# Reading a minibinder's interface with a PIN domain protein

The starting design is a 64-residue minibinder that lays its third helix against a PIN domain-containing protein from Pseudomonadota.

Target sequence: MASNPPVAVYDACVLYPFHLRNILIQCAFDGLVEARWTDDIHDEWMRNLAANTPGLSIERLEATRDRMNAVLPEAVVEDHRPFIADLTLPDPDDRHVLAAAIAGKASVIVTWNLKDFPAINLLAHGVTSKSPDDFLTDLHTAFPEALISSVRSARHNLRKTVPSVEAFVDALEQGGLKKFSGVLRRNIAGLK

Starting binder: SFRADLKERLPHLSDEQISAQIARFNPEGYDDESSSSSGGSSEEEEEERMFYIFLLELLERKNR

This is the structural model for those sequences.
């Protein structure tokens, strides 16, 4: 019996760290996860990057958004906003992410901000939240060879300055992927 | 430069298609071929350029 790919909303906070978003997009492109996102999610990560990086205009980031949607057209959830008014979360400004999961028929929200998505608020909708560290570790458990292959592809797609496997895994660990970096260190040969 | 990177990584694109991608990603149209920069924000800008090229490569593979 083959495992079905999880259907997962990528919260804005996992879409702007460079290596993490490369891996998450590659995994979705390779069919290991059915990613979901919305214009509200895109607006959030784009505003964060534009505010923190003076040389990146919102117009340049819109080009990136359009390419993300072109690569993964099935990720685009267009009618999530009607769900927002009926949702309760600790921060009302996070309700759009849960609404995206409901409208997109996702069972997982991938986010660093787990306290913003308490299980008590998500359970009625059949949704859980996971850190990207836990999500990628669980994805490796479900698709051990394919996940390593996708991470290898994400590393090699940095062609101009492909980091060594060691530097690449170290950067992921420093970015917060503590458990997943351990998985990758046990699979170094497959990442080359 | 951005144009050189696009030619290397997406060799099937015509010059016209490459110019369209440059214009879409950099709507101000500034020429950066002679640019040299050691500025503090260049790492993040380079990362966004690399991610954009990464997405274009995925689109090319999808279309094949």
């Amino acid at each position: 019996m083959a495992s079905n790919p999880p259907v997962a909303v990528y919260d804005a906070c996992v879409l702007y760290p460079f290596h993490l978003r490369n891996i998450l997009i590659q995994c979705a492109f390779d069919g290991l996860v059915e990613a979901r996102w919305t214009d509200d999610i895109h607006d959030e990560w784009m505003r964060n990057l534009a505010a923190n990086t003076p040389g990146l205009s919102i117009e340049r980031l819109e080009a990136t958004r359009d390419r993300m949607n072109a690569v993964l057209p099935e990720a685009v959830v267009e009618d999530h906003r009607p769900f927002i008014a009926d949702l309760t979360l600790p921060d009302p400004d996070d309700r759009h992410v849960l609404a995206a999961a409901i409208a997109g028929k996702a069972s997982v929200i991938v986010t660093w901000n787990l306290k913003d998505f308490p299980a008590i608020n998500l359970l009625a909708h059949g949704v859980t939240s996971k850190s990207p560290d836990d999500f990628l570790t669980d994805l490796h458990t479900a698709f051990p060879e394919a996940l390593i292959s996708s991470v290898r592809s994400a590393r090699h797609n940095l062609r101009k300055t492909v980091p060594s496997v060691e530097a690449f895994v170290d950067a992921l660990e420093q970015g917060g992927l503590k458990k997943f970096s351990g998985v990758l260190r046990r699979n170094i040969a497959g990442l080359k | 430069s951005f144009r050189a990177d696009l030619k290397e990584r997406l060799p099937h694109l015509s010059d016209e298609q490459i110019s369209a991608q440059i214009a879409r990603f950099n709507p101000e149209g500034y020429d950066d071929e002679s640019s040299s920069s050691s500025g503090g924000s260049s790492e993040e800008e380079e990362e966004e350029r690399m991610f954009y090229i990464f997405l274009l490569e995925l689109l090319e593979r999808k279309n094949r």

All structures and binding effects here are computed predictions, not experimental findings.

On binder helix 3, F51, F54, L55, L58 and L59 cover a largely hydrophobic surface that includes target I25, F29, M68 and V71. Around it, binder D5, R24 and E48 form salt bridges with target K160, D66 and R21, respectively. Each step makes replacements in the working design, meaning the best binder so far, and is compared with it.

## Helix 3 and its neighbors

Step 1 is L55H, which brings a large predicted loss in affinity. Binder L55 rests against target R67, M68 and V71, whereas the histidine variant cannot be placed reliably. A polar ring is probably a poor partner for methionine, valine and the hydrocarbon stem of an arginine. L55 stays.

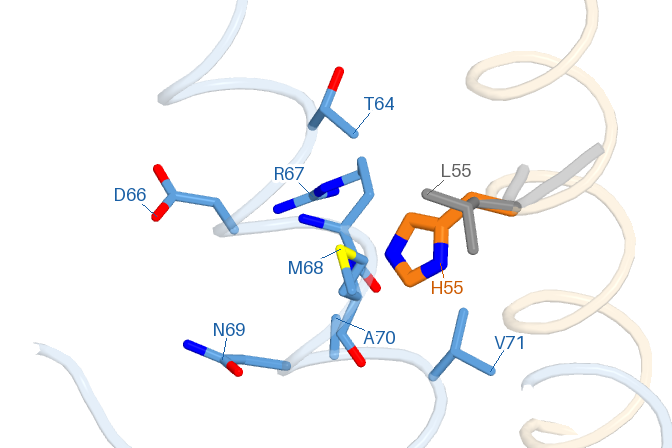
L55H laid onto the earlier pose near target R67, M68 and V71, with the old side chain gray, the new one orange and target residues blue. These views use one predicted model apiece and draw its polar contacts as dashes; the text follows the consensus of the predictions, so the two can differ.

Step 2 combines R24P, F51M and L55S, and the predicted change in binding is a steep decrease. In the working design, R24 pairs with target D66, and F51 nestles among target R21, I25, T64 and M68. The variant has no trustworthy pose and is dropped. Proline may disturb helix 2, methionine lacks the flat ring, and serine gives up leucine's hydrophobic surface, but their effects cannot be separated.

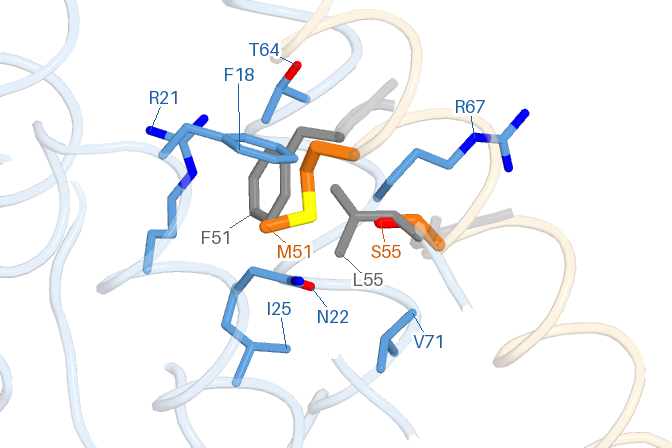
F51M and L55S near target R21, I25, T64, R67 and V71.

In step 3 the binder is changed by R61Q, with essentially no net effect on modelled binding. The arginine hydrogen-bonds to target N157 but sits near the positive target R159; glutamine only grazes target F29. Losing a hydrogen bond and relieving a repulsion may cancel out. R61 is kept.

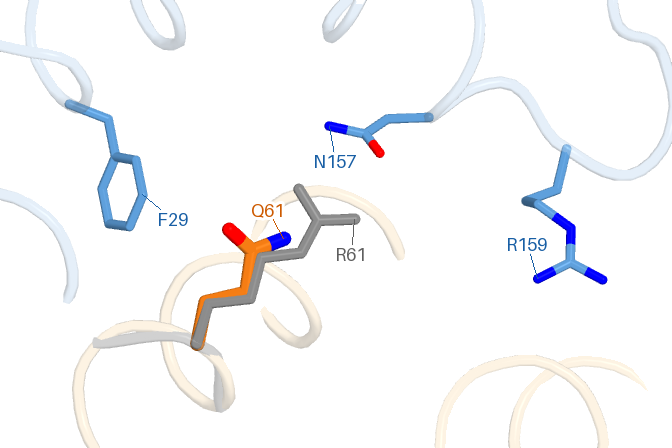
R61Q with target F29, N157 and R159.

For step 4, F25Y, E46R and L58A, the predicted outcome against the working design is a gain. On helix 2, Y25 settles against target R60, which phenylalanine only brushed. Binder R46 just reaches target T161, where glutamate had no steady partner, and A58 keeps leucine's contacts with target F29 and V71.

Elsewhere, binder E45 gains a salt bridge to target R60, E47 a hydrogen bond to target H19, and F51 a contact with target F18, while binder E48, M50 and F54 lose some packing. This suggests a small reseating, which no single replacement can claim. All three carry forward.

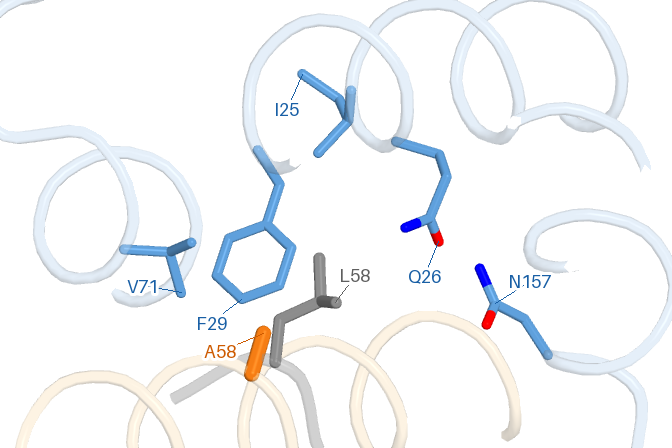
L58A with target I25, Q26, F29, V71 and N157.

## Facing target F18 and V71

Here's the takeaway for step 5, E47G: predicted binding holds about steady. Glutamate lies against target F18 and hydrogen-bonds to target H19, while glycine merely skims the surface. The salt bridges from binder E45 and E57 to target R60 and R159 also disappear. The contacts don't explain why this costs so little, and E47 stays.

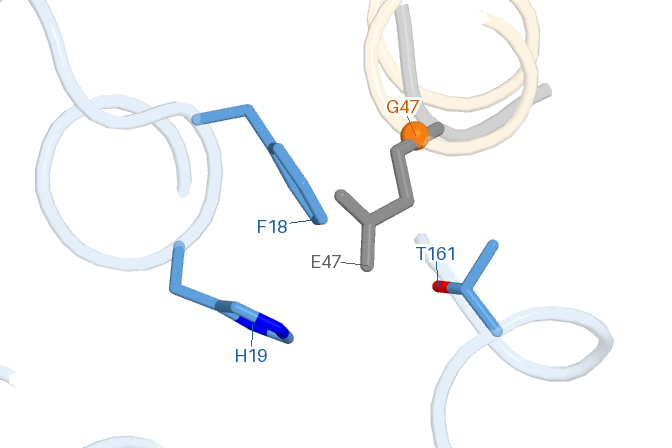
E47G with target F18, H19 and T161.

In step 6, the E47F, Y52F and K62F variant is predicted to be strongly affinity-reducing. No dependable complex emerges, so it is set aside. Phenylalanine cannot reproduce the hydrogen bonds from binder E47 to target H19 or from binder K62 to the backbone of target V71. It also lacks the hydroxyl of binder Y52, which lies along target A63, T64 and R67. Since glycine is tolerated at 47, the lost H19 bond alone is an unlikely cause.

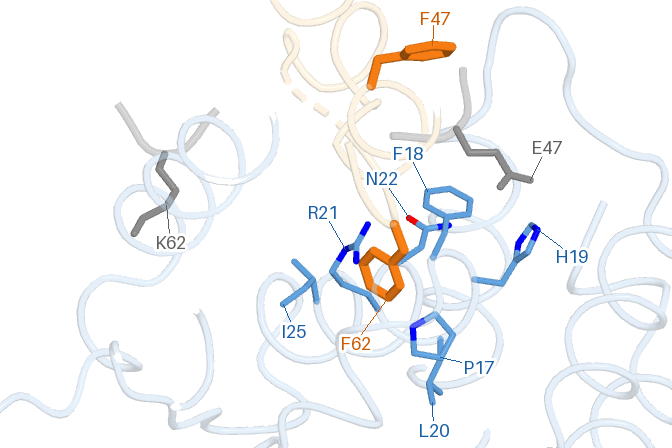
K62F and E47F laid onto the earlier pose, with target residues including F18, H19, R21 and I25.

Step 7, L55Y, shows a large loss in computed affinity. Leucine's fit against target R67, M68 and V71 gives way to an uncertain pose. With histidine also faring badly, the likely lesson is that this site prefers a compact aliphatic side chain to a ring bearing polar atoms. L55 is retained.

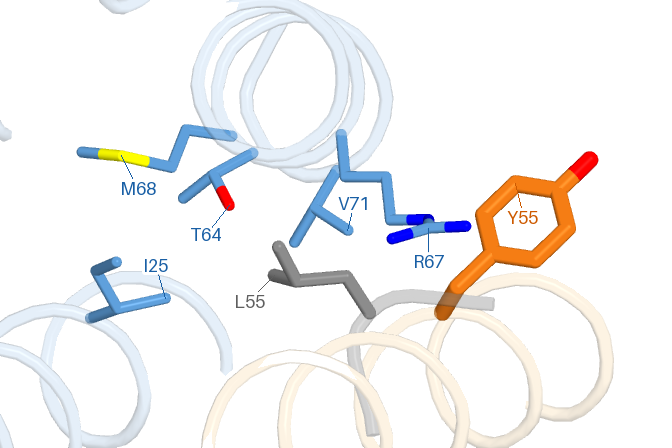
L55Y among target I25, T64, R67, M68 and V71.

## Helix 2 and the adjoining loop

Step 8 is Q21E, and the predicted change in binding is an increase. Glutamine's hydrogen bond to target R67 becomes a salt bridge. The two side chains are nearly the same size and nothing else is replaced, so charge complementarity is the natural explanation. E21 joins the working design.

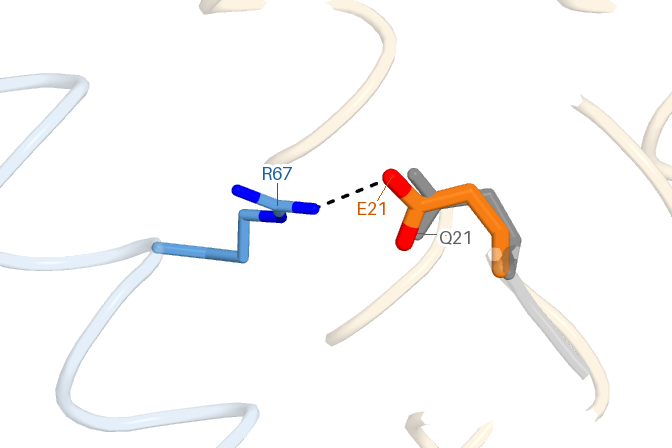
Q21E beside target R67.

Step 9 changes the binder by S36T, and no appreciable effect on binding is predicted. Neither side chain makes steady target contact from this loop. The bridge from binder E57 to target R159 drops out, again without evident cost. S36 stays.

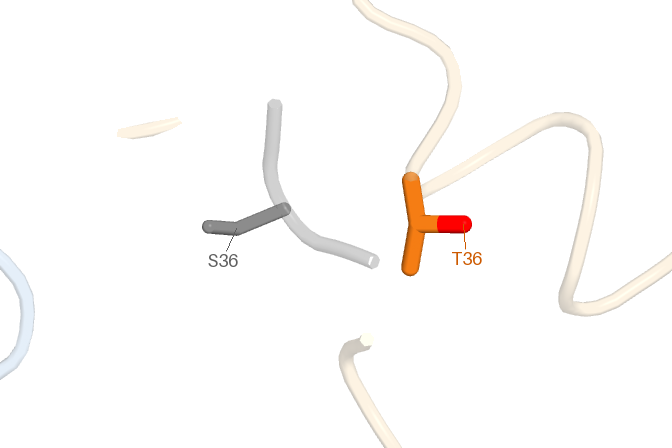
S36T with the old binder laid onto the new pose and no target residue close enough to draw.

For step 10, E8I, E21F and R61E, the expected binding outcome is a heavy loss. Binder E8 and R61 only brush target R159 and F29 at this stage, whereas E21 holds the bridge to target R67. Removing that bridge is a plausible contributor, but three replacements and no reliable pose leave the cause open. None is kept.

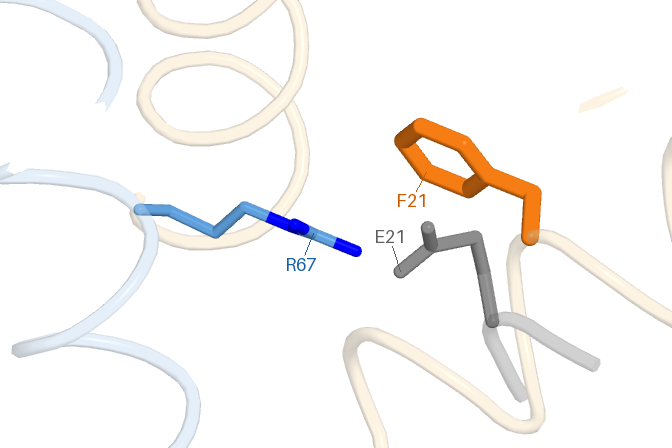
E21F laid onto the earlier pose beside target R67.

## The hydrophobic center and its rim

The takeaway for step 11, E21D, E48K, F51N and L59A, is that modelled binding deteriorates sharply. The variant finds no convincing placement and is discarded. Aspartate shortens the reach toward target R67, and lysine puts a positive charge where E48 paired with target R21. Asparagine removes the central ring that touches target F18, I25 and M68, while alanine offers target A70 and V71 less surface. Any of these could contribute.

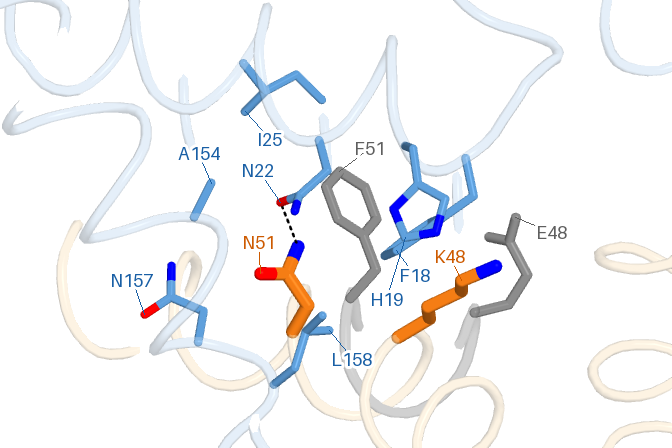
F51N and E48K with target F18, H19, N22, I25 and L158.

In step 12, the D5W, E8D and A58Y variant greatly reduces predicted affinity. Binder W5 still touches target K160 but loses the salt bridge, and D8 gives up a glancing contact with target R159. Binder Y58 meets target F29 and V71 as alanine did, yet binder F54 and K62 lose contact with target Q26 and F29. The larger ring may wedge the helix outward, though it is not tested alone. The working design stands.

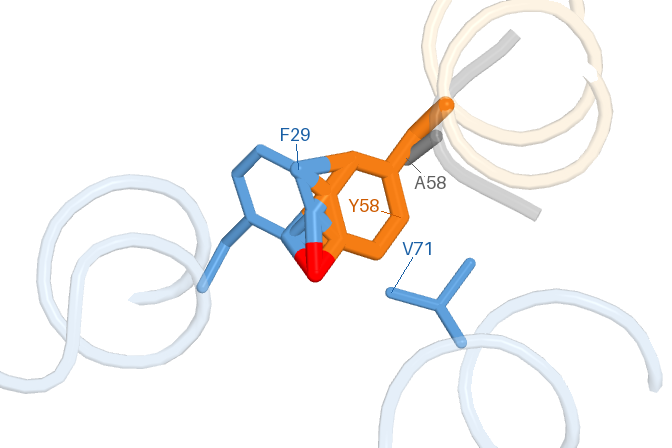
A58Y with target F29 and V71.

Step 13, Y25D, E48G and Y52T, gives a large predicted loss in affinity. Binder D25 still engages target R60, but G48 abandons target R21 and L56, and T52 keeps target R67 while losing target A63 and T64. A regained bridge from binder R24 to target D66 apparently cannot offset the thinner interface. Nothing carries forward.

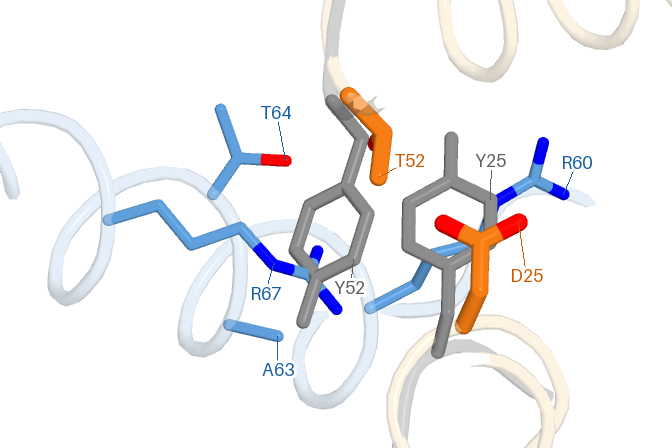
Y52T and Y25D with target R60, A63, T64 and R67.

With E21Q, E48L, F54L and L59I in step 14, computed binding decreases. Binder Q21 returns to a hydrogen bond with target R67, undoing step 8. Binder L48 trades the bridge to target R21 for wider packing along target L56, R60, L61 and T64. Binder L54 exchanges target Q26 for L158, and I59 keeps leucine's partners. The added packing seems not to repay the lost charge pairs, and the set is dropped.

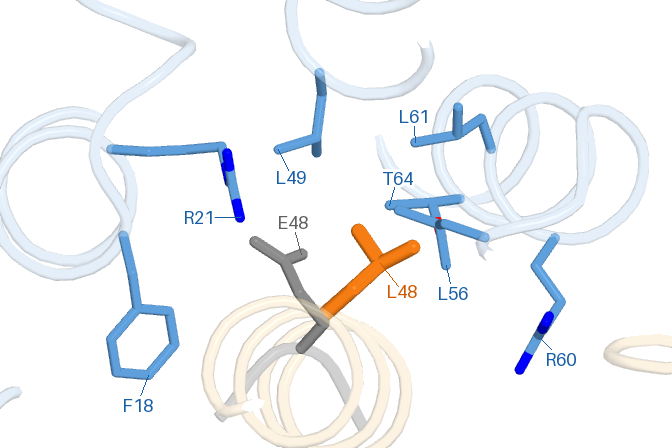
E48L with target R21, L56, R60, L61 and T64.

In step 15 the binder is changed by L13Y, R24Y, E47L and K62R, and what follows is a predicted enhancement of binding. Binder R24 sat near the like-charged target R67; Y24 instead lies against target A63 and R67 and hydrogen-bonds to target D66. Binder L47 loses the bond to target H19 but spans the hydrophobic target F18 and L158. Binder R62 touches target V71 and P73, giving up lysine's backbone hydrogen bond and contact with target F29. Position 13 has no steady contact either way. The new fits at 24 and 47 look helpful, but the credit belongs to the group, and all four are kept.

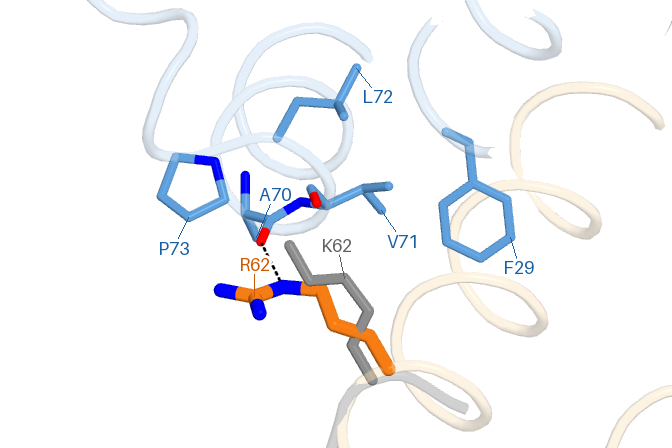
K62R with target F29, A70, V71, L72 and P73.

## What this target wants

The best design overall combines steps 4, 8 and 15, carrying L13Y, Q21E, R24Y, F25Y, E46R, E47L, L58A and K62R. It has a confidently modelled interface and is predicted to bind far better than the start.

Final binder: SFRADLKERLPHYSDEQISAEIAYYNPEGYDDESSSSSGGSSEEERLERMFYIFLLEALERRNR

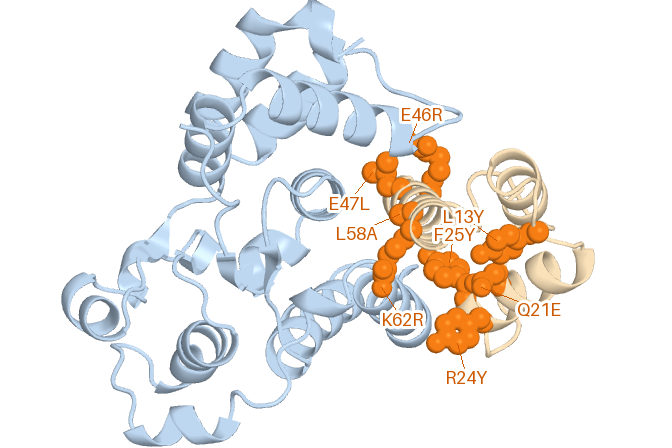
The whole final complex, with the target pale blue, the binder pale orange and side chains that differ from the start as orange spheres.

The predictions favor a hydrophobic helix face over target I25, F29, M68 and V71. Leucine at binder position 55 has the most direct support. Grouped replacements also point to phenylalanine at 51, tyrosine at 52 and a small residue at 58.

At the rim, they favor glutamate at binder 21 opposite target R67 and, less directly, glutamate at 48 opposite target R21. Binder Y24, Y25 and L47 each arrive in an improving group, while positions 36, 47 and 61 tolerate the single replacements tried.

They disfavor polar rings at binder 55, along with combinations that shrink the central aromatics, add bulk at 58 or strip away the acids facing target R21, R67 and K160.